The target was the bacterial ribonuclease VapC.

Target sequence: MKYLLDTNFCIALIEEREVPRQRLERALVEGSALYLSSLVLYELSYGIHKSRHPKTSRGRLDRYLHLFHEVLDFTSKDAEKAGEIRAKLEKAAKPIGPYDVLIAGQALARDMILVTANVREFERVPGLVYQDWERG

Starting binder: SQRERIEKLTRNFDEVVSRILKFAAEQIENGGEDDAEYIAEKAARAIAFVLDSYLDVLEEILQ

Predicted complex (target, then binder):
């Protein structure tokens, strides 16, 4: 199984929330590959530099980064898929956030399962497979 | 088979533990502001969490 982690899930890991951590660890021992988008890394870096304790937050992020299979660049193929999805959603009058469409496009282009608690947004995306790892 | 599932689970566990220990060794070698005892304690706690997940999955396989 190949999983792409969204920003909010990674924040839950940095905050050391038990259920998200347990679910991630179970995925690891089951042999799943965990991926981080460079777009998510951008958002995490922004949040860390604005936080009250940036060094502590970075240390927590680093502990998880070494468990991830890869940090993915956002490529032209990811962008092409995201543009296609955005156009489809707008035609259906079901737009999602502009950042969310980029992540959904990457998950689709890479044949990955998106890990997100934002089910209401991502359920609109045709063909996207997603799981909520914050419900246990 | 049940044996093949257990063997794969064990290899996955070993790989995760190896990554935790490799990161801890790199942190100790680089020094930084954390001392080696603190780094080792964090690694041990991470391994304990992964072990709990390993045992949960193992129990499910054995059922």
């Amino acid at each position: 199984m190949k999983y792409l982690l969204d920003t909010n899930f990674c924040i839950a890991l940095i905050e050391e929330r038990e259920v998200p951590r347990q679910r991630l660890e179970r995925a690891l021992v089951e042999g799943s590959a965990l991926y981080l988008s460079s777009l998510v890394l951008y958002e995490l870096s922004y949040g860390i530099h604005k936080s009250r304790h940036p060094k502590t937050s970075r240390g927590r992020l680093d502990r998880y980064l070494h468990l991830f299979h890869e940090v993915l660049d956002f490529t032209s193929k990811d962008a092409e898929k995201a543009g296609e999805i955005r156009a489809k959603l707008e035609k259906a009058a079901k737009p999602i956030g502009p950042y969310d469409v980029l992540i959904a496009g990457q998950a689709l282009a890479r044949d990955m399962i998106l890990v997100t608690a934002n089910v209401r947004e991502f359920e609109r995306v045709p063909g996207l497979v997603y799981q909520d790892w914050e419900r246990g | 088979s049940q044996r093949e599932r257990i063997e794969k689970l064990t290899r996955n566990f070993d790989e995760v533990v190896s990554r935790i220990l490799k990161f801890a060794a790199e942190q100790i070698e680089n020094g930084g502001e954390d001392d080696a005892e603190y780094i080792a304690e964090k690694a041990a706690r991470a391994i304990a969490f992964v072990l709990d997940s390993y045992l949960d999955v193992l129990e499910e396989i054995l059922q």

All the structures and outcomes here were computed, with each design judged at its predicted interface rather than measured.

## Variant 1: V16R and F49L

Relative to the starting design, V16R with F49L was predicted to bind far worse. The binder's V16, in the first helix, had rested against the target's L28, and F49, in the second, against the target's R21. The variant could not be placed reliably. A long, charged arginine may have been a poor partner for leucine, but the edits were not separated.

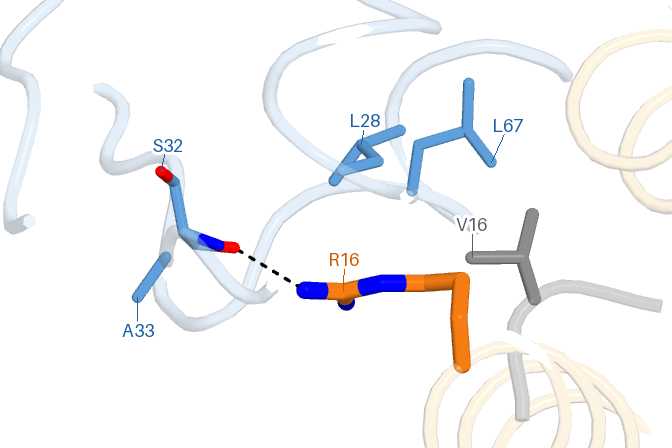
V16R near the target's L28 and L67, with the old side chain gray, the new one orange and target residues blue. Only one of the repeated predictions is pictured each time, with dashes for its possible hydrogen bonds; the discussion ignores those that don't recur across predictions.

## Variant 2: R19L and E60H

After R19L and E60H, the predicted affinity was much lower, and no dependable pose emerged. R19 had hydrogen-bonded to the target's backbone at L67 and F68, while E60 formed a salt bridge with the target's R26. Leucine cannot donate those bonds and histidine lacks the negative charge, so either loss could have mattered.

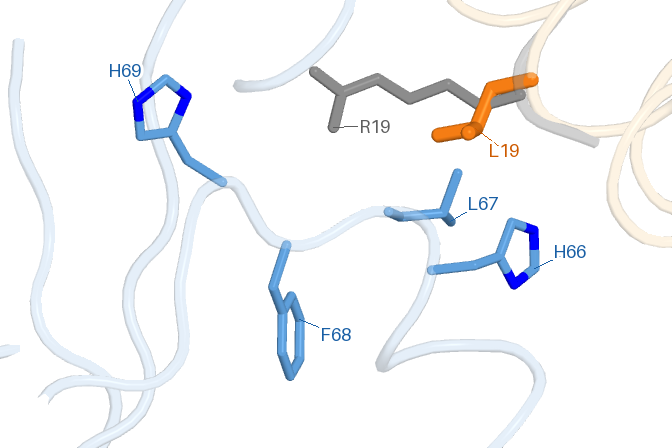
R19L, laid onto the earlier pose, beside the target's L67 and F68.

## Variant 3: R19T and V50N

The variant with R19T and V50N was likely to bind far less avidly than the starting design. Its position on the target was unresolved. Threonine was probably too short to reach the backbone that R19 had held, and asparagine put a polar amide where V50 had leaned on the target's E25.

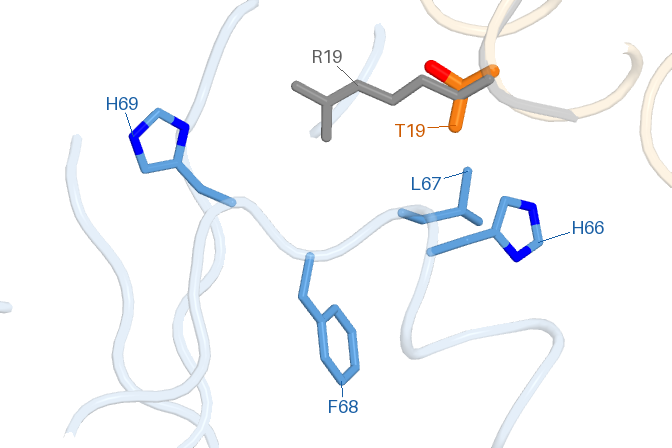
R19T, overlaid on the earlier pose, near the target's L67 and F68.

## Variant 4: N12I, R19W and K42H

According to the model, N12I, R19W and K42H together greatly diminished binding, again leaving no trustworthy pose. Isoleucine could not repeat N12's hydrogen bond to the target's V29 backbone, and tryptophan was an unlikely substitute for R19's flexible reach. Any benefit from removing K42's charge near the target's R63 was hidden.

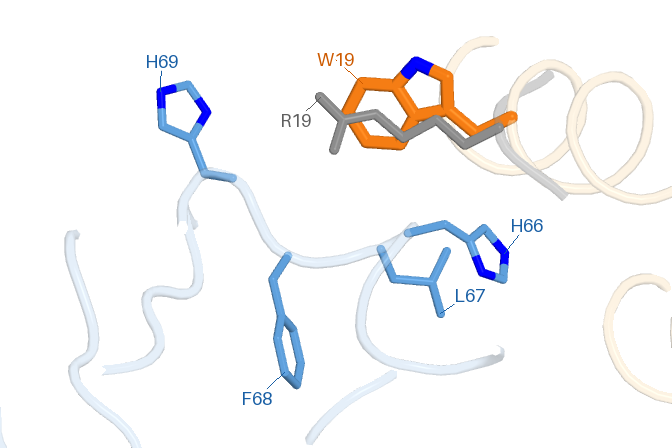
R19W, superimposed on the earlier pose, by the target's H66, L67 and F68.

## Variant 5: F23Y, F49L and S53G

Compared with the starting design, F23Y, F49L and S53G were predicted to improve binding, and this variant became the working design. The binder shifted. F23 had touched the target's D62, R63 and H66, whereas Y23 lay against L65 and H66. L49 kept the contact with the target's R21 and added E25, R63 and Y64. S53 had pressed on the target's E25, while G53 only grazed E25 and V29.

Elsewhere, I20 met the target's H66 and L67, Y38 gained a hydrogen bond to the target's D62, and E33 lost its salt bridge to the target's K55. Smaller side chains at 49 and 53 may have let the second helix settle differently, though no single edit could take the credit.

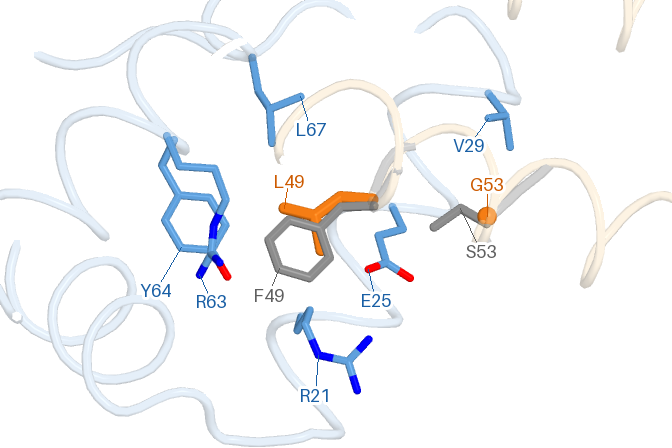
F49L and S53G, with the old binder laid onto the new pose, near the target's R21, E25, V29, R63 and Y64.

## Variant 6: Y23F and A46L

With Y23F and A46L, the computed affinity fell far below that of the working design. The model found no convincing placement. Y23F removed a hydroxyl from the ring beside the target's L65 and H66. A46 had sat against the target's L67, where leucine may simply have been too large.

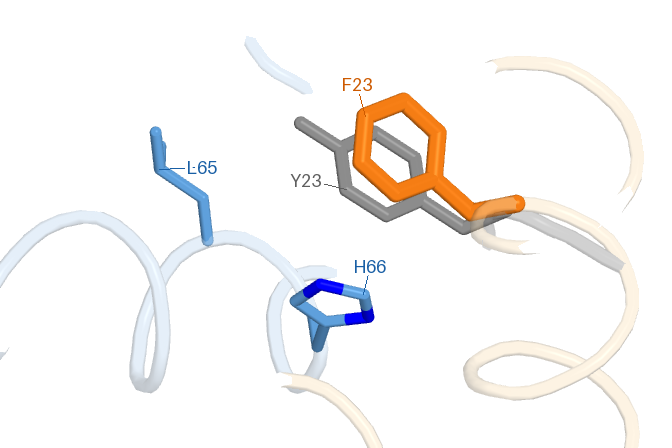
Y23F, laid onto the earlier pose, next to the target's L65 and H66.

## Variant 7: V16T, Y23F and G53S

This variant, carrying V16T, Y23F and G53S, was expected to bind much less avidly than the working design. F23 kept tyrosine's contacts, but the more polar T16 hardly reached the target's L28. S53 hydrogen-bonded to the target's backbone at E25 and R26, while I20 lost the target's L67 and L49 lost R21 and Y64. The new hydrogen bonds apparently did not compensate for looser packing.

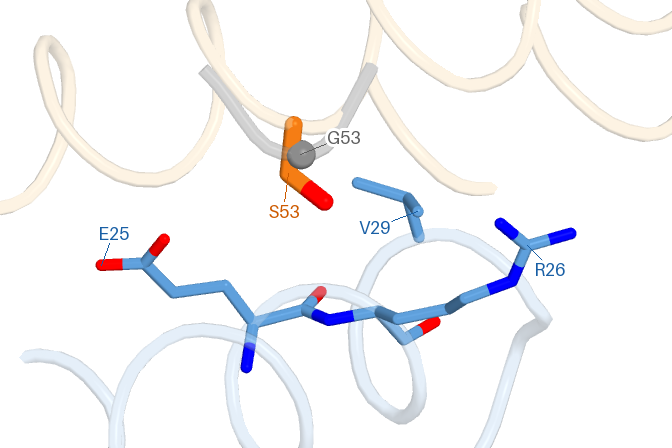
G53S beside the target's E25, R26 and V29.

## Variant 8: Y38F and D52Q

In the model, Y38F with D52Q weakened binding sharply. Without its hydroxyl, residue 38 in the second helix lost the hydrogen bond to the target's D62 and scarcely touched it. Q52 removed a negative charge near the target's E25, which should have been welcome, so the tyrosine seemed the likelier cause.

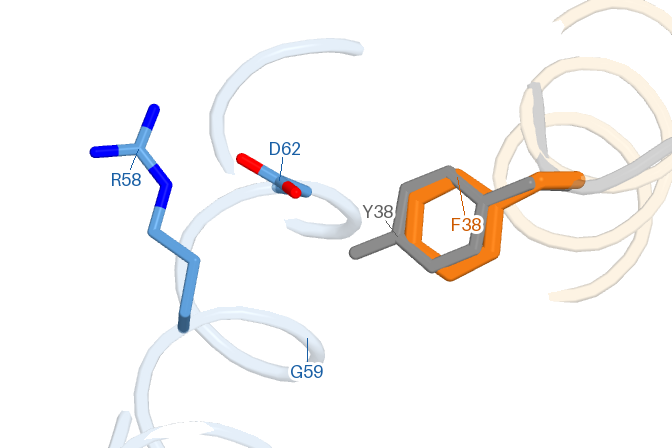
Y38F near the target's R58, G59 and D62.

## Variant 9: Y38W and D52S

Against the working design, Y38W with D52S probably bound far worse. Tryptophan can donate a hydrogen bond, but here it only brushed the target's G59 and D62, suggesting that the donor's position mattered. S52 relieved the charge clash with the target's E25 but made little contact.

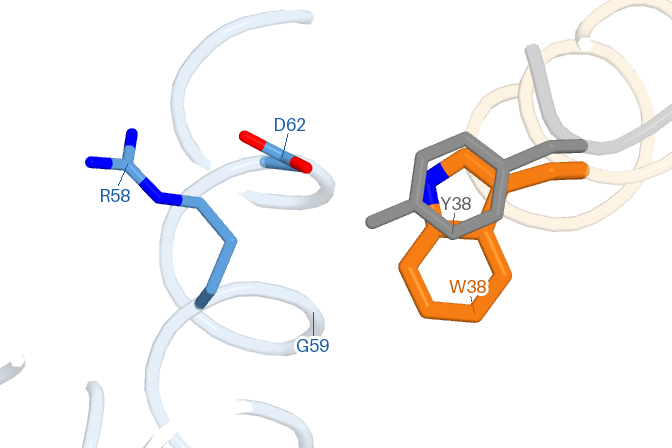
Y38W facing the target's R58, G59 and D62.

## Variant 10: A24R and Y38M

After A24R and Y38M, the modelled affinity was far lower. R24 skimmed the target's H66 just as alanine had, while M38 made no lasting contact. K42 left the target's G59 and formed a salt bridge with D62, which apparently could not replace the tyrosine's hold.

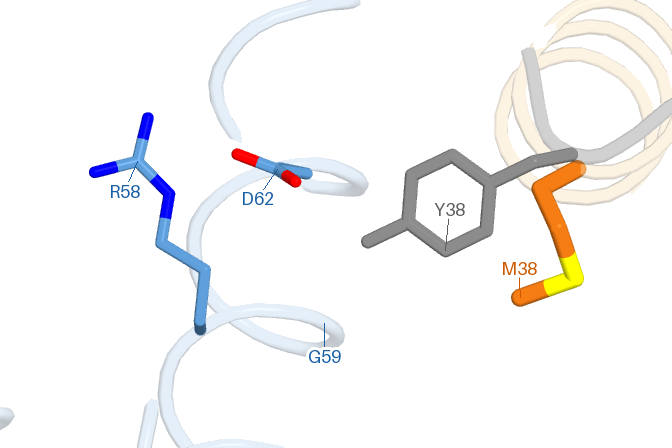
Y38M with the target's R58, G59 and D62.

## Variant 11: Y23I, A24Q and L49F

The combination of Y23I, A24Q and L49F was predicted to bind much less avidly than the working design, and its pose was uncertain. Isoleucine removed the ring lying against the target's L65 and H66, and phenylalanine may have crowded the space L49 filled among the target's R21, E25, R63 and Y64. A24 had been only marginally involved.

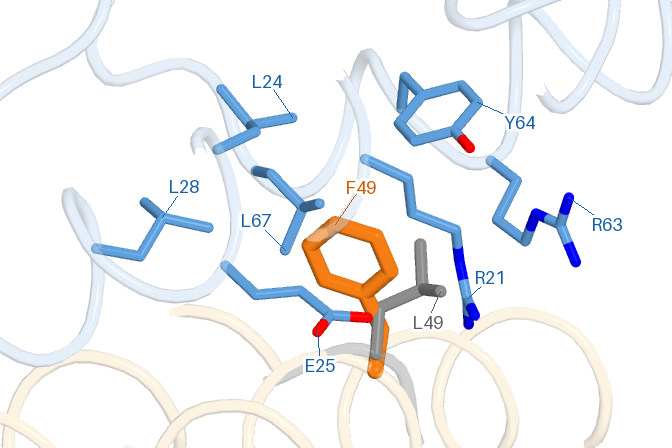
L49F among the target's R21, E25, R63, Y64 and L67.

## Variant 12: T10N and S18A

From the model, T10N and S18A likely enhanced binding, and both were carried into the working design. Neither first-helix position made steady contact with the target before or after, so the contacts did not explain the gain. Alanine favors helices more than serine does, which might have helped indirectly.

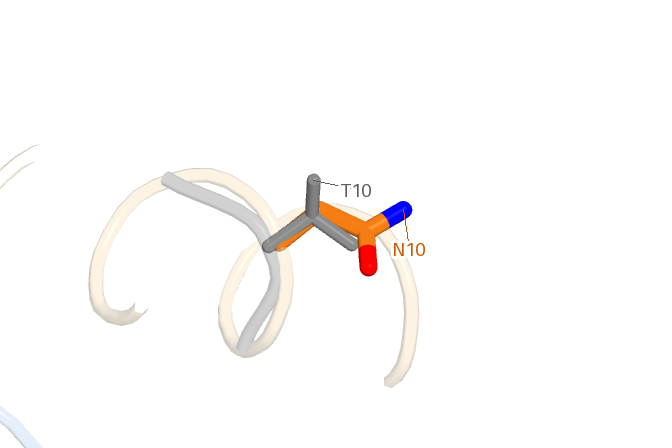
T10N, with no target residue close enough to be drawn.

## Variant 13: V16E and L49T

Relative to the working design, V16E with L49T was predicted to bind worse. E16 still touched the target's L28, but brought a charge to a nonpolar contact. The shorter T49 kept the target's E25 and reached L67 while giving up R21, R63 and Y64. N12 slipped off the target's G31, and although R19 regained its original backbone hydrogen bonds, that was apparently not enough.

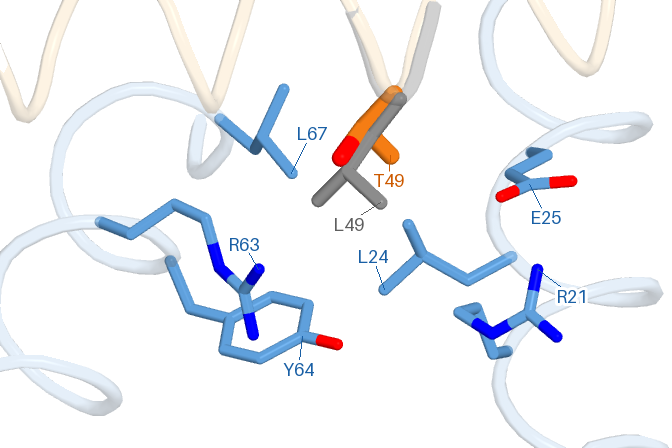
L49T amid the target's R21, E25, R63, Y64 and L67.

## Variant 14: K42R and Y54F

Following K42R and Y54F, the predicted affinity dropped a long way. R42 kept lysine's contacts with the target's G59, D62 and R63 and added a hydrogen bond to the G59 backbone. F54, like the tyrosine, just grazed the target's V29. The contacts offered no explanation for so large a loss.

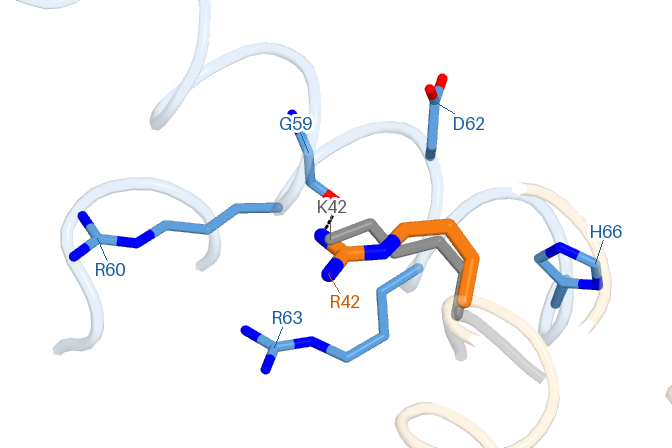
K42R alongside the target's G59, D62 and R63.

## Variant 15: A46V and L49F

The A46V and L49F variant was likely to bind far less avidly than the working design, and could not be positioned with confidence. Both edits added bulk on neighboring turns of the second helix, where A46 had fitted against the target's H66 and L67 and L49 had reached R63 and Y64. Crowding was a plausible reason.

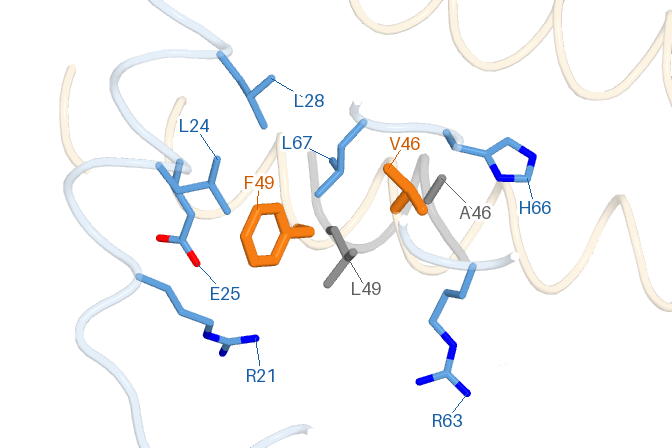
L49F and A46V near the target's R21, E25, R63, H66 and L67.

## Variant 16: D52E and Y54Q

By the model's account, D52E with Y54Q diminished binding. The longer E52 reached the target's R21 to form a salt bridge, but remained close to the like charge of E25. Q54 had only the faint contact with the target's V29 that tyrosine had. These contacts did not clearly account for the decline.

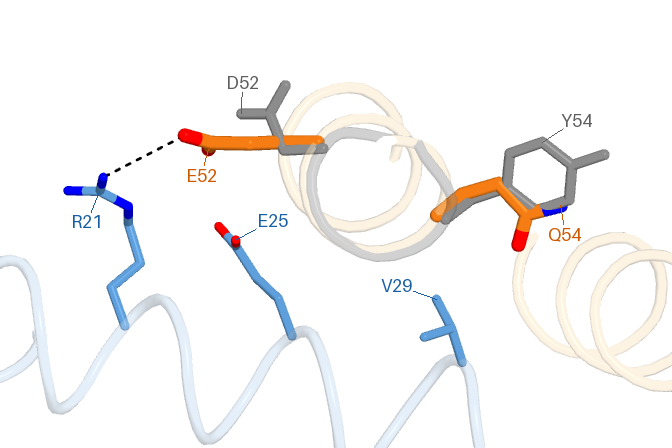
D52E and Y54Q by the target's R21, E25 and V29.

## Variant 17: L49N and D52N

Compared with the working design, L49N with D52N was expected to bind far worse. N49 hydrogen-bonded to the target's R21 and still touched E25, but lost R63 and Y64, while N52 made no steady contact. R19 recovered a bond to the target's L67 backbone, yet Y23 lost the target's L65 and Y38 let go of D62. Leucine's nonpolar bulk may therefore have helped seat the whole binder.

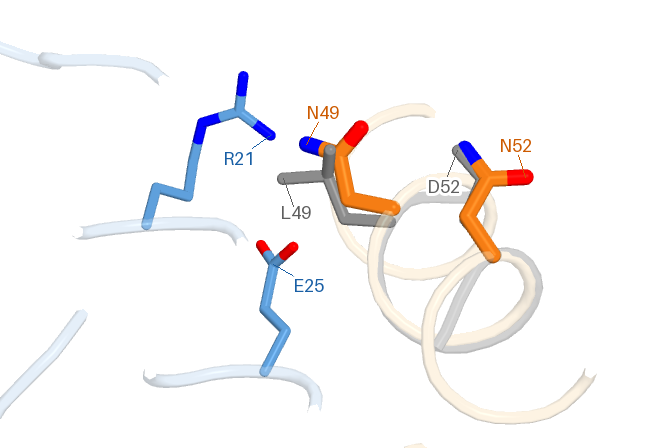
L49N and D52N, with the old binder laid onto the new pose, near the target's R21 and E25.

## Variant 18: Y38F, A43V and Y54L

After Y38F, A43V and Y54L, the computed affinity was much lower, with no reliable pose. The hydroxyl that had bonded to the target's D62 was gone again. A43 and Y54 had only lightly touched the target's H66 and V29, respectively, but their replacements could also have contributed.

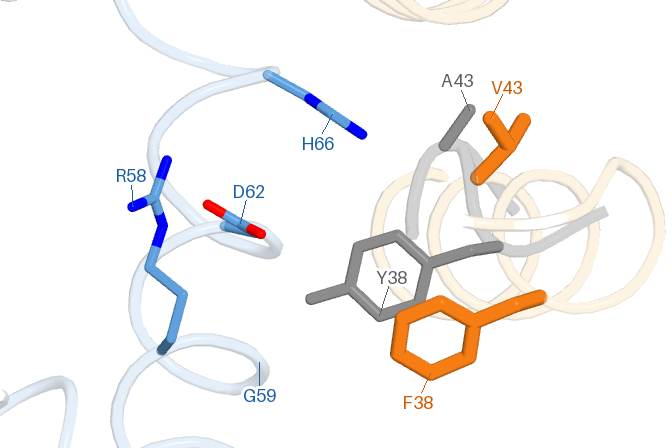
Y38F and A43V near the target's D62 and H66.

## Variant 19: D35T and R45E

The variant with D35T and R45E was predicted to bind more avidly than the working design, and both edits were kept. R45 had lain against the target's R63, positive charge beside positive charge. E45 preserved that contact and turned the repulsion into a salt bridge. This was the likelier source of the gain, since loop residue 35 had no steady contact in either form, though the edits were not tested apart.

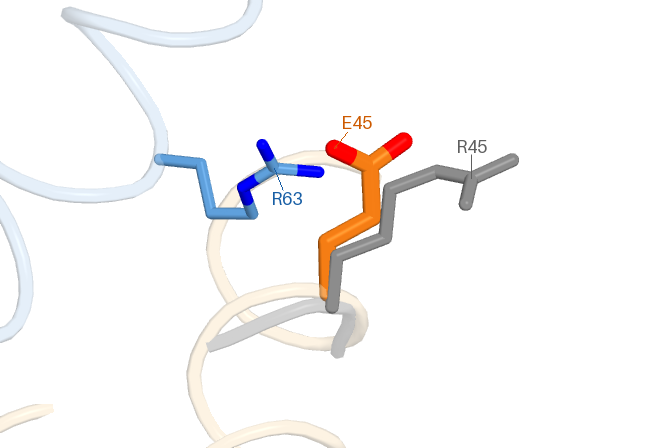
R45E beside the target's R63.

## What the predictions favored

Variant 19 was the best design overall, combining T10N, S18A, F23Y, D35T, R45E, F49L and S53G. It had a confidently modelled interface and was predicted to bind far better than the start.

Final binder: SQRERIEKLNRNFDEVVARILKYAAEQIENGGEDTAEYIAEKAAEAIALVLDGYLDVLEEILQ

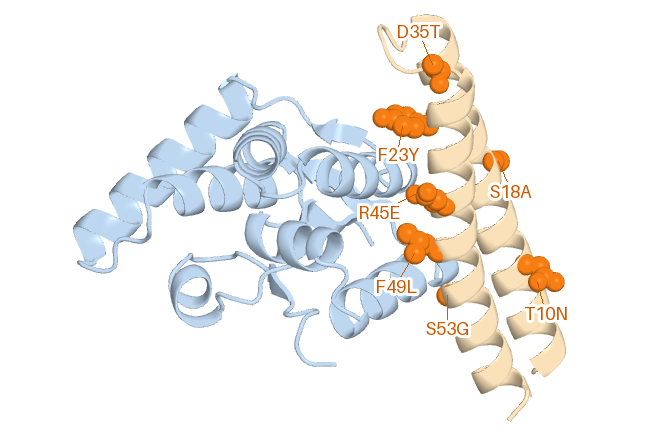
The whole final complex, with the target pale blue, the binder pale orange and side chains that differ from the start as orange spheres.

The predictions favored a binder fitted closely against the target's helical stretches from R21 to V29 and from R58 to L67. Because edits always came in groups, each preference was an inference.

On the binder's first helix, L9 and V16 supplied nonpolar contacts to the target's V29 and L28, and N12 bonded to the V29 backbone. I20 and Y23 covered the target's L65 to L67. On the second helix, the favored residues were tyrosine at 38 to hydrogen-bond with the target's D62, lysine at 42, a small alanine at 46, a medium-sized nonpolar leucine at 49 and glycine at 53, with V57 against the target's R26 and V29. Acidic side chains suited the target's arginines, with D34 pairing with R58, E45 with R63 and E60 with R26.

The predictions argued against polar or charged residues at 16 and 49, extra bulk at 46 and 49, and replacing either Y23 or Y38. Variants that replaced R19 fared badly in the starting pose, although it was not among the final contacts. D52 and D56 remained near the target's like-charged E25, but no variant that neutralized D52 came out ahead. Above all, the predictions did not favor a new hydrogen bond or salt bridge when it came with the loss of existing packing.